Interviewer: The target is a bacterial glyoxalase-like domain-containing protein: MTPPYLRLRQIALVARALEPVERALTSVLATDVCFRDPGVGKYGLHNALWALGGTFLEVVAPIRDNTAAGRYLDRRGGDGGYMYILDCDDLDARRAQLGALGIRIVQDIRTGDAVLWSETIHLHPKDTGGCLLSIDRHCGGTDMMGGYRWAGPDWQSKARRDVVISGAVMQCDDPAATAARWERLLRRPAAASADGGHELRLDNAVARFVPLADDRGERLSRVLLSCADPAPLFAAAIAIGASVGSSWIEVCGVRFELENRAASVATSATGARS

The starting minibinder is: MEFNENFIKIYDPLDFDDDEEVEDLLESYGFEYNPNSGSYPGSYSKNFKDEEEFDRFMSELDKFLYFF

Computed backbone of the complex, before any changes:
């Protein structure tokens, strides 16, 4: 029997143009793109993914007019955070729980074959608040270094193991109300955080909810990275002319918060050490 | 059933930029409608055997998706 889980697997960012953002992130993260998923072409997008332990950073960008992502870019005033992507052990149970709460599922998709499949449900952002949210399940995906169809056939060999995504921060009109909503729909506790916001804890990561910091509305505004040695990432960011602060680097309209935490849940869970 | 090659389900009530056009799109692709049965909302579903047809449908549907 597999223990229950609900984990952060991927943070998606959205950009008007992929190439400059991809160059910047490849430089800062000092690791190559692990996959370009032709499947996002059905949404009118192209993308790049970076594997950070068993977590993934993605950037998507439109390749045609009249796309959902392009409309999102217009409404949010430019590049930024797009989607918080989870996986779980039992998506049928999650579907039933969401249905009982009246949380709308925009799309419910399963693709692949009997050997390698993945399924995803996309939740309606008006019902969740904060950012776009999906809950996925993957064939062979109990081990975070196992099956993950979205990242292609050999991402494990390309994973940078001493940096992992440990969470993301959503700026919200009402952080407490949004945190309470995520707590209800995910069945994971939310509480006041050390930074004065609200924090929901997943098995390997956090979702934080803070007041709006600009005029761009509700959005995923920061990505949290657990990093064994952040100095080279800062040096790379400075070298390419990115905006930096004492603990953050700005690329693609989000701030990457760099922390030297003793162990992230994802790093400890996968046995990755550096 | 553990496997559908390119399966999609879209739940009622529809909430797209133009619900009437989306209904026409679903009908033109031969989606099956599953009526509301107690606590399960009605839904439209299809398992696409042809990946190219699935991608074409998804491209058409994407035109009516919106995020606030």
């Amino acid at each position: 029997m597999t223990p229950p889980y609900l984990r952060l697997r991927q943070i998606a960012l959205v950009a008007r143009a992929l190439e400059p953002v991809e160059r910047a992130l490849t430089s800062v993260l000092a690791t190559d793109v692990c996959f370009r998923d032709p499947g996002v072409g059905k949404y009118g997008l192209h993308n790049a993914l970076w594997a950070l332990g068993g977590t993934f950073l993605e950037v998507v960008a439109p390749i045609r007019d009249n796309t959902a992502a392009g409309r999102y870019l217009d409404r949010r005033g430019g590049d930024g955070g797009y989607m918080y992507i989870l996986d779980c052990d039992d998506l049928d149970a999650r579907r039933a729980q969401l249905g009982a709460l009246g949380i709308r599922i925009v799309q419910d998709i399963r693709t692949g074959d009997a050997v390698l499949w993945s399924e995803t449900i996309h939740l309606h952002p008006k019902d969740t608040g904060g950012c776009l949210l999906s809950i996925d399940r993957h064939c062979g995906g109990t081990d975070m270094m196992g099956g993950y169809r979205w990242a292609g056939p050999d991402w494990q060999s390309k994973a940078r193991r001493d940096v992992v995504i440990s969470g993301a921060v959503m700026q919200c009109d009402d952080p407490a109300a949004t945190a309470a909503r995520w707590e209800r729909l995910l069945r994971r506790p939310a509480a006041a955080s050390a930074d004065g916001g609200h924090e929901l804890r997943l098995d390997n990561a956090v979702a934080r909810f803070v007041p709006l910091a600009d005029d761009r509305g509700e959005r995923l505004s920061r990505v949290l990275l657990s990093c064994a040695d952040p100095a080279p990432l800062f040096a790379a960011a400075i070298a390419i002319g990115a905006s930096v602060g004492s603990s953050w680097i700005e690329v693609c309209g989000v701030r990457f918060e760099l922390e030297n935490r003793a162990a992230s849940v994802a790093t400890s869970a996968t046995g990755a050490r550096s | 059933m553990e496997f559908n090659e390119n399966f999609i389900k879209i739940y009622d009530p529809l909430d797209f930029d133009d619900d009437e056009e989306v209904e026409d799109l679903l009908e033109s692709y031969g989606f099956e409608y599953n009526p509301n049965s107690g606590s399960y909302p009605g839904s439209y579903s299809k398992n696409f055997k042809d990946e190219e047809e699935f991608d074409r449908f998804m491209s058409e549907l994407d035109k009516f998706l919106y995020f606030f």

Designer: All structures and binding effects here are computed predictions, not experimental measurements.

Interviewer: Is binding better after Phe54→Arg and Phe67→Tyr in the binder?

Designer: No, it's predicted to be worse. Helical Phe54 lay against the target's Lys42 and Thr111, and loop residue Phe67 against its Ala68, Pro125 and Leu132. Arginine beside lysine could be repulsive, but this candidate's placement is too uncertain to tell.

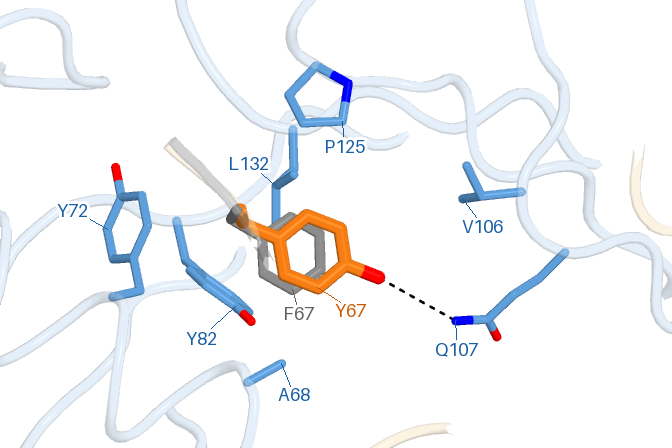
Phe67→Tyr near the target's Ala68, Pro125 and Leu132, with the old side chain gray, the new orange and target residues blue. These views use one predicted model apiece and draw its polar contacts as dashes; only those that persist from model to model count as bonds in the text.

Interviewer: Would Leu61→Met be a step backward?

Designer: Yes, predicted binding worsens. Leu61, in the second helix, only grazed the target's Gln107. With methionine no reliable complex emerges, so contacts can't explain the loss.

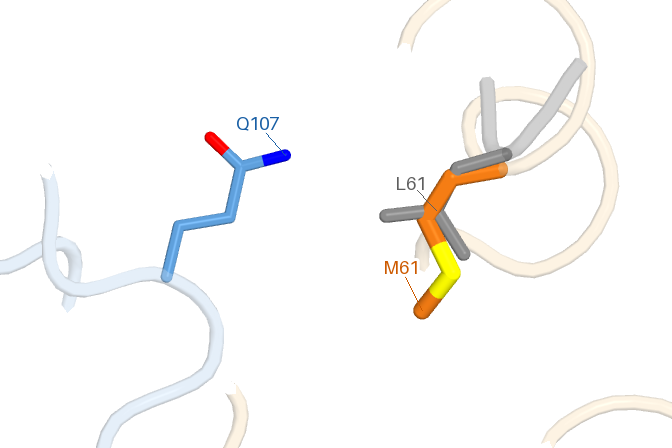
Leu61→Met beside the target's Gln107.

Interviewer: Does Phe67→Tyr alone gain or lose affinity?

Designer: It gains greatly in predicted affinity and becomes the best design so far. The ring keeps the target's Pro125 and trades Ala68 and Leu132 for Val106 and His124, a partly polar spot that may suit a hydroxyl. Binder Glu5 also gains a salt bridge to target Arg110. This suggests Arg54 caused the earlier setback.

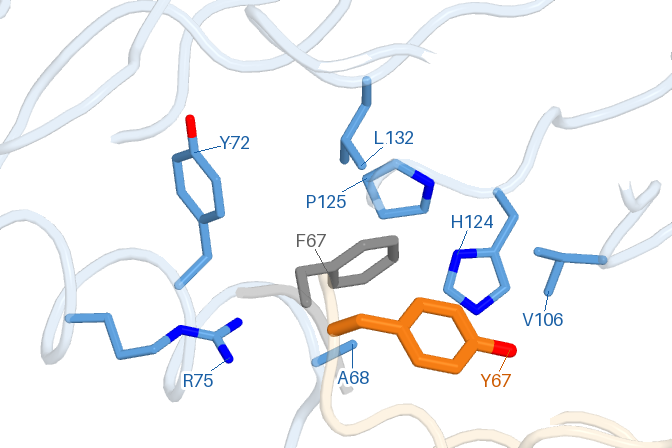
Phe67→Tyr among the target's Val106, His124 and Pro125.

Interviewer: Is adding Pro13→Arg and Lys63→Met worth synthesizing for tighter binding?

Designer: No, it's expected to bind far worse. Neither residue at loop position 13 holds the target, and both at helix position 63 merely brush its Asn66 and Arg71. Binder Asp15 loses its hydrogen bond to target His124, perhaps because proline shaped that loop.

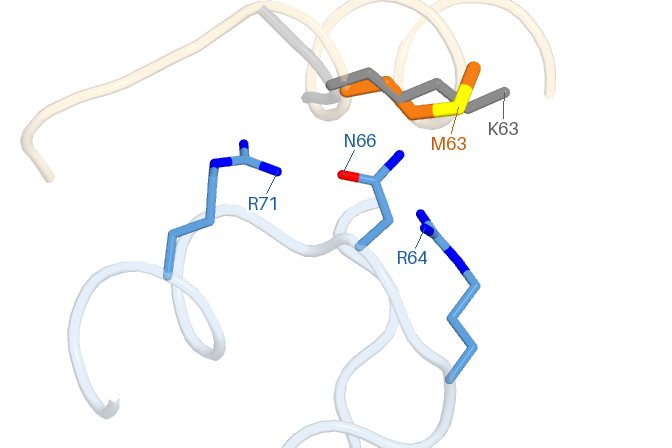
Lys63→Met near the target's Asn66 and Arg71.

Interviewer: With Met1→Phe and Lys63→Met, does it bind less well than the best design so far?

Designer: Yes, far less well in the prediction. The binder's first residue goes from skimming the target's Asp113 to resting on Arg110, while binder Glu5 loses its Arg110 salt bridge and backbone bond to Gly112. The ring may displace Glu5, though Met63, still making little contact, could also be responsible.

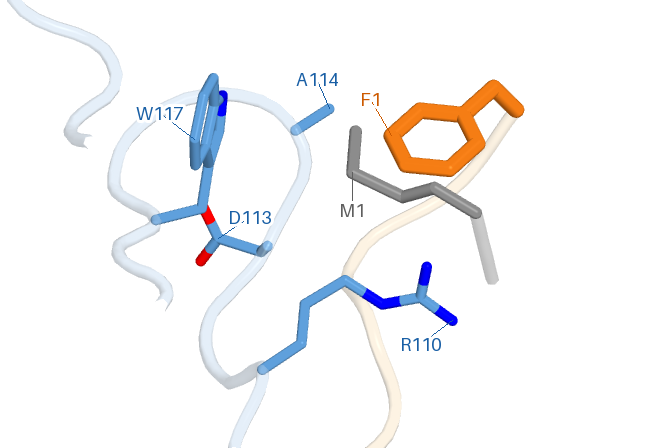
Met1→Phe near the target's Arg110 and Asp113.

Interviewer: Do Asp15→Tyr and Phe68→Leu improve binding?

Designer: No, computed binding is worse. Loop residue Asp15 paired with the target's Arg104 and hydrogen-bonded to His124; uncharged tyrosine only leans on Arg104. At the binder's tail, leucine touches target Tyr72 but gives up Ala68, Leu132 and a backbone bond to Arg75. Either loss could matter.

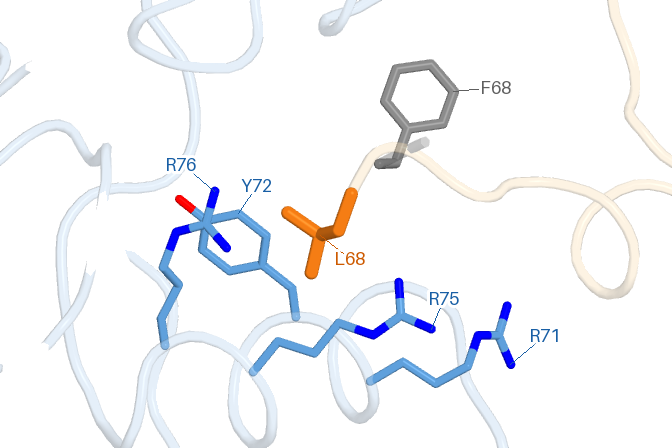
Phe68→Leu near the target's Tyr72 and Arg75, with the old binder overlaid on the new pose.

Interviewer: Is Leu65→Gln a step back?

Designer: Yes, modelled binding weakens. This loop residue keeps its backbone bond to the target's Arg71 but stops nestling against Ala68. A polar amide is probably a poorer partner for that methyl group.

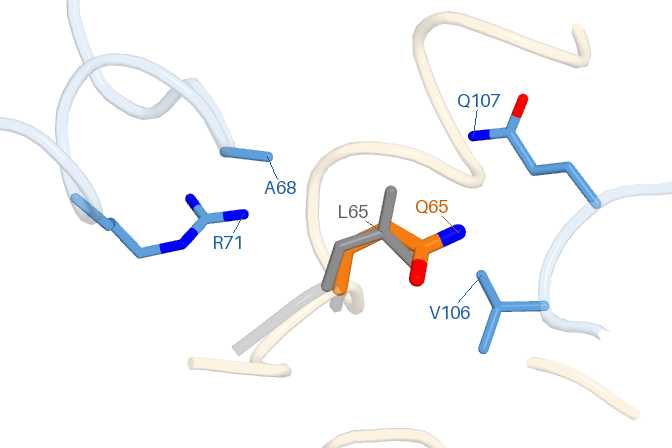
Leu65→Gln beside the target's Ala68 and Arg71.

Interviewer: Is affinity gained or lost with Tyr40→His?

Designer: A great deal of predicted affinity is lost. From a binder loop, Tyr40 hydrogen-bonded to the target's backbone at Gly99 and Ile103 and covered Gly99 and Ile105. Histidine keeps only the touch on Gly99, apparently too short to reach the rest.

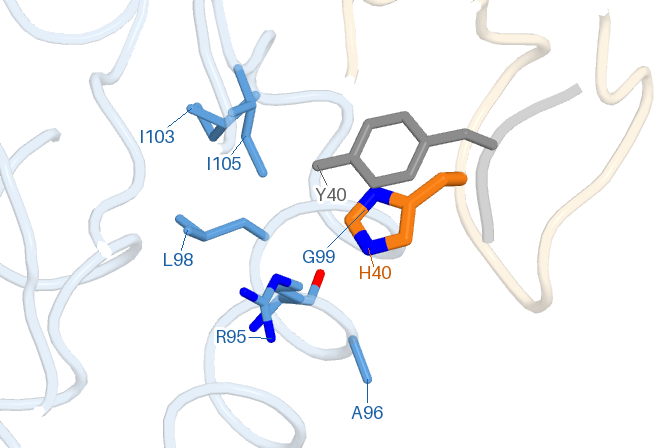
Tyr40→His near the target's Gly99, Ile103 and Ile105.

Interviewer: Would a candidate with Phe7→Met and Asp55→Trp be worth making?

Designer: Yes, it's predicted to bind better, and becomes the best design so far. In the first strand, Met7 keeps phenylalanine's backbone bond and packing with the target's Arg110. Helical Asp55 touched target Lys42, whereas tryptophan spreads over Gly39, Val40 and Tyr43. That broader nonpolar cover plausibly outweighs several lost Lys42 contacts, but neither replacement appears alone.

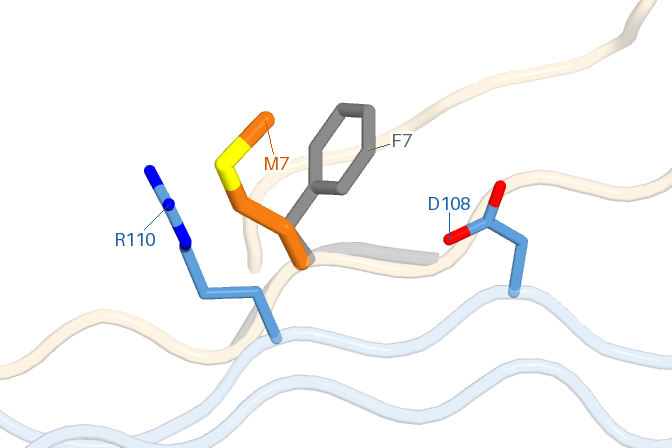
Phe7→Met beside the target's Asp108 and Arg110.

Interviewer: Do Ile8→Leu and Phe68→Trp weaken that design?

Designer: Yes, in the prediction. Strand residue 8 keeps the target's Ile109 and adds Gln107, though leucine generally favors strands less. Tryptophan leaves target Ala68 and Tyr72 for Pro125, its backbone bond moving from Arg75 to Arg76. The larger ring may unseat the tail.

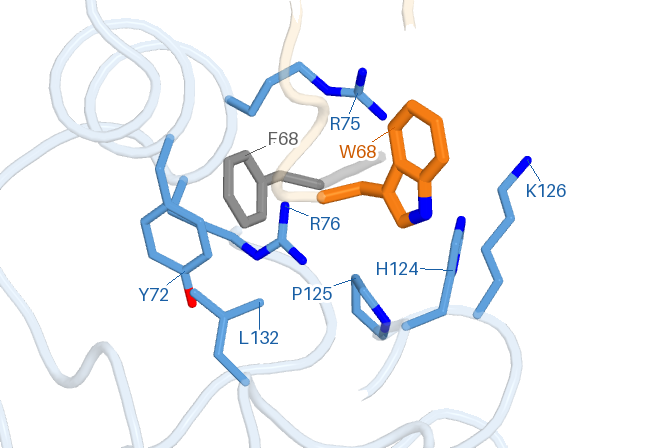
Phe68→Trp near the target's Arg76 and Pro125.

Interviewer: Is binding better with Lys63→Met and Phe68→Trp?

Designer: No, it's predicted to be far worse. Met63 touches the target's Asn66 as lysine did, and Trp68 keeps Tyr72 and Arg75 while swapping Ala68 for Leu132. Further away, binder Tyr40 loses its bond to target Ile103. Every Met63 candidate fares badly, but always with another replacement, and its own contacts don't show why.

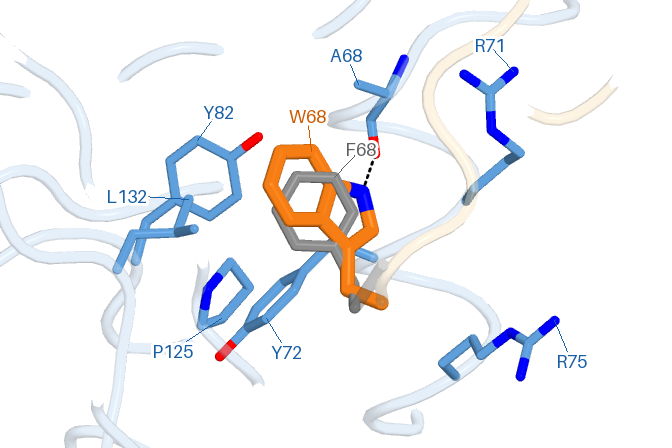
Phe68→Trp among the target's Tyr72, Arg75 and Leu132.

Interviewer: Would Asn6→Thr with Arg56→Tyr set the binder back?

Designer: Yes, a long way in the model. Strand residue 6 turns a faint contact into a hydrogen bond with the target's Thr111, while helix residue 56 loses its slight touch on Tyr43. The same helix's Phe54, Asp62 and Lys63 lose packing on target Thr111, Thr67 and Asn66, respectively, suggesting it shifts.

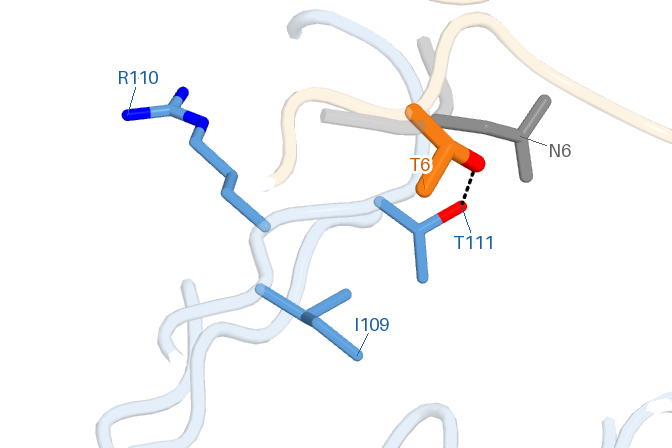
Asn6→Thr beside the target's Arg110 and Thr111.

Interviewer: Do Met58→Lys and Phe68→Tyr gain or lose affinity?

Designer: Neither; predicted affinity is about the same, so they aren't kept. Helix residue 58 exchanges nonpolar contact with the target's Ile109 for a hydrogen bond to Gln107. Tyr68 retains target Tyr72 and adds Pro125 and Leu132, but drops Ala68 and the Arg75 bond. Gains and losses may cancel.

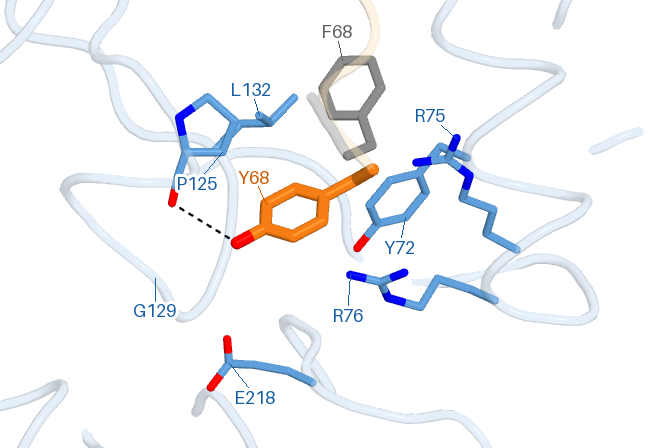
Phe68→Tyr among the target's Tyr72, Pro125 and Leu132.

Interviewer: Do Phe3→Tyr and Glu52→Gly merit synthesis?

Designer: No, expected binding is far worse. Either ring at loop position 3 hardly meets the target's Gly112 to Ala114. Glycine removes Glu52's salt bridge to target Lys42 and may loosen the second helix, where Trp55 loses target Tyr43. That makes it the likelier cause.

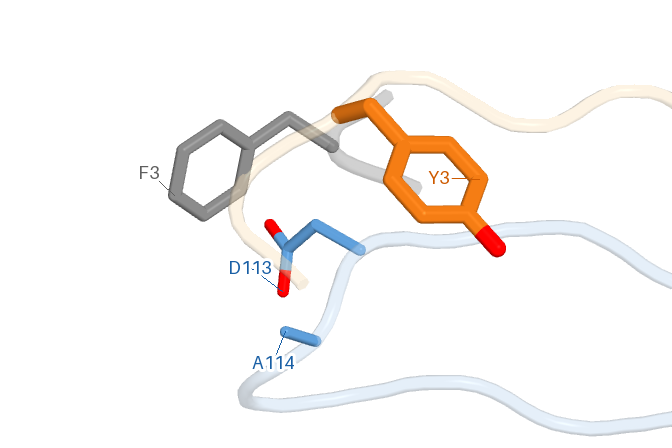
Phe3→Tyr near the target's Asp113 and Ala114.

Interviewer: Does Met1→Phe on its own bind less well?

Designer: Yes, less well as computed. Here neither residue at the binder's tip has a lasting hold on the target, so contacts leave this unexplained.

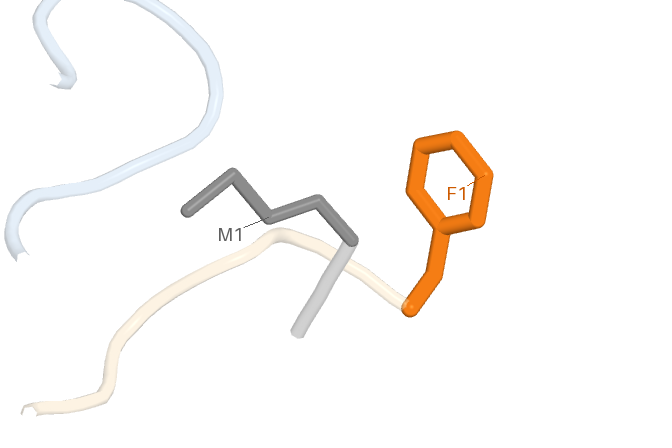
Met1→Phe, with the old binder overlaid on the new pose and no target residue close enough to draw.

Interviewer: Is binding better after Ser39→His and Trp55→Thr?

Designer: No, it's predicted to be worse. Loop residue Ser39 hydrogen-bonded to the backbone of the target's Ala96; histidine loses that, keeping Gly99 and adding Ala100. Small Thr55 abandons target Gly39, Val40 and Tyr43 and scarcely reaches Lys42. Both changes could contribute.

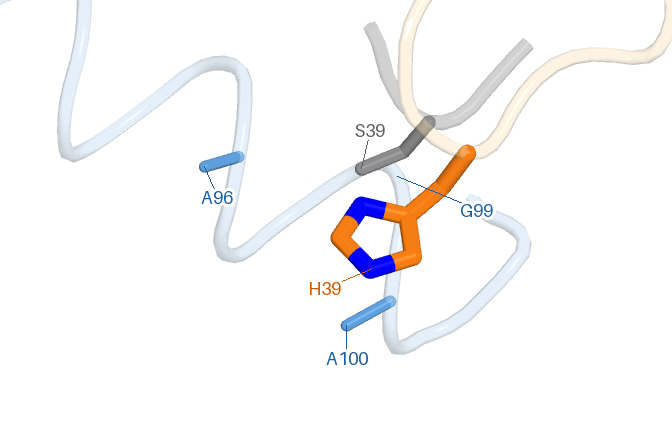
Ser39→His beside the target's Ala96, Gly99 and Ala100.

Interviewer: Which design is best overall?

Designer: The one with Phe7→Met, Asp55→Trp and Phe67→Tyr, which has a confidently modelled interface and far better predicted binding than the start: MEFNENMIKIYDPLDFDDDEEVEDLLESYGFEYNPNSGSYPGSYSKNFKDEEEFWRFMSELDKFLYYF

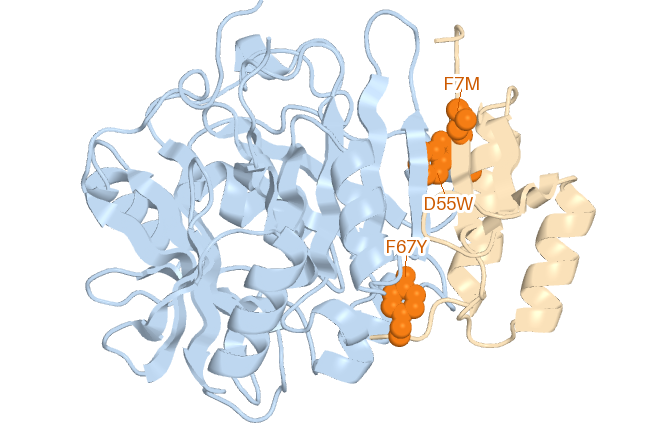
The final complex, target pale blue and binder pale orange, with side chains that differ from the start as orange spheres.

Interviewer: What does this target want from a binder?

Designer: The predictions favor a strand whose residues 7 and 9 pair backbone to backbone with the target's Arg110 and Asp108. They most clearly favor tyrosine at binder 67, against target Val106, His124 and Pro125, and at 40, reaching Gly99, Ile103 and Ile105. Nonpolar leucine suits 65, beside target Ala68.

Paired replacements point less firmly to a large aromatic at binder 55 over target Tyr43, acids at 15 and 52 facing Arg104 and Lys42, a small hydrogen-bond donor at 39, and phenylalanine or perhaps tyrosine at 68.

They disfavor Phe1, His40, Met61 and Gln65 in the binder, and probably Gly52, Arg54, Met63 and Trp68.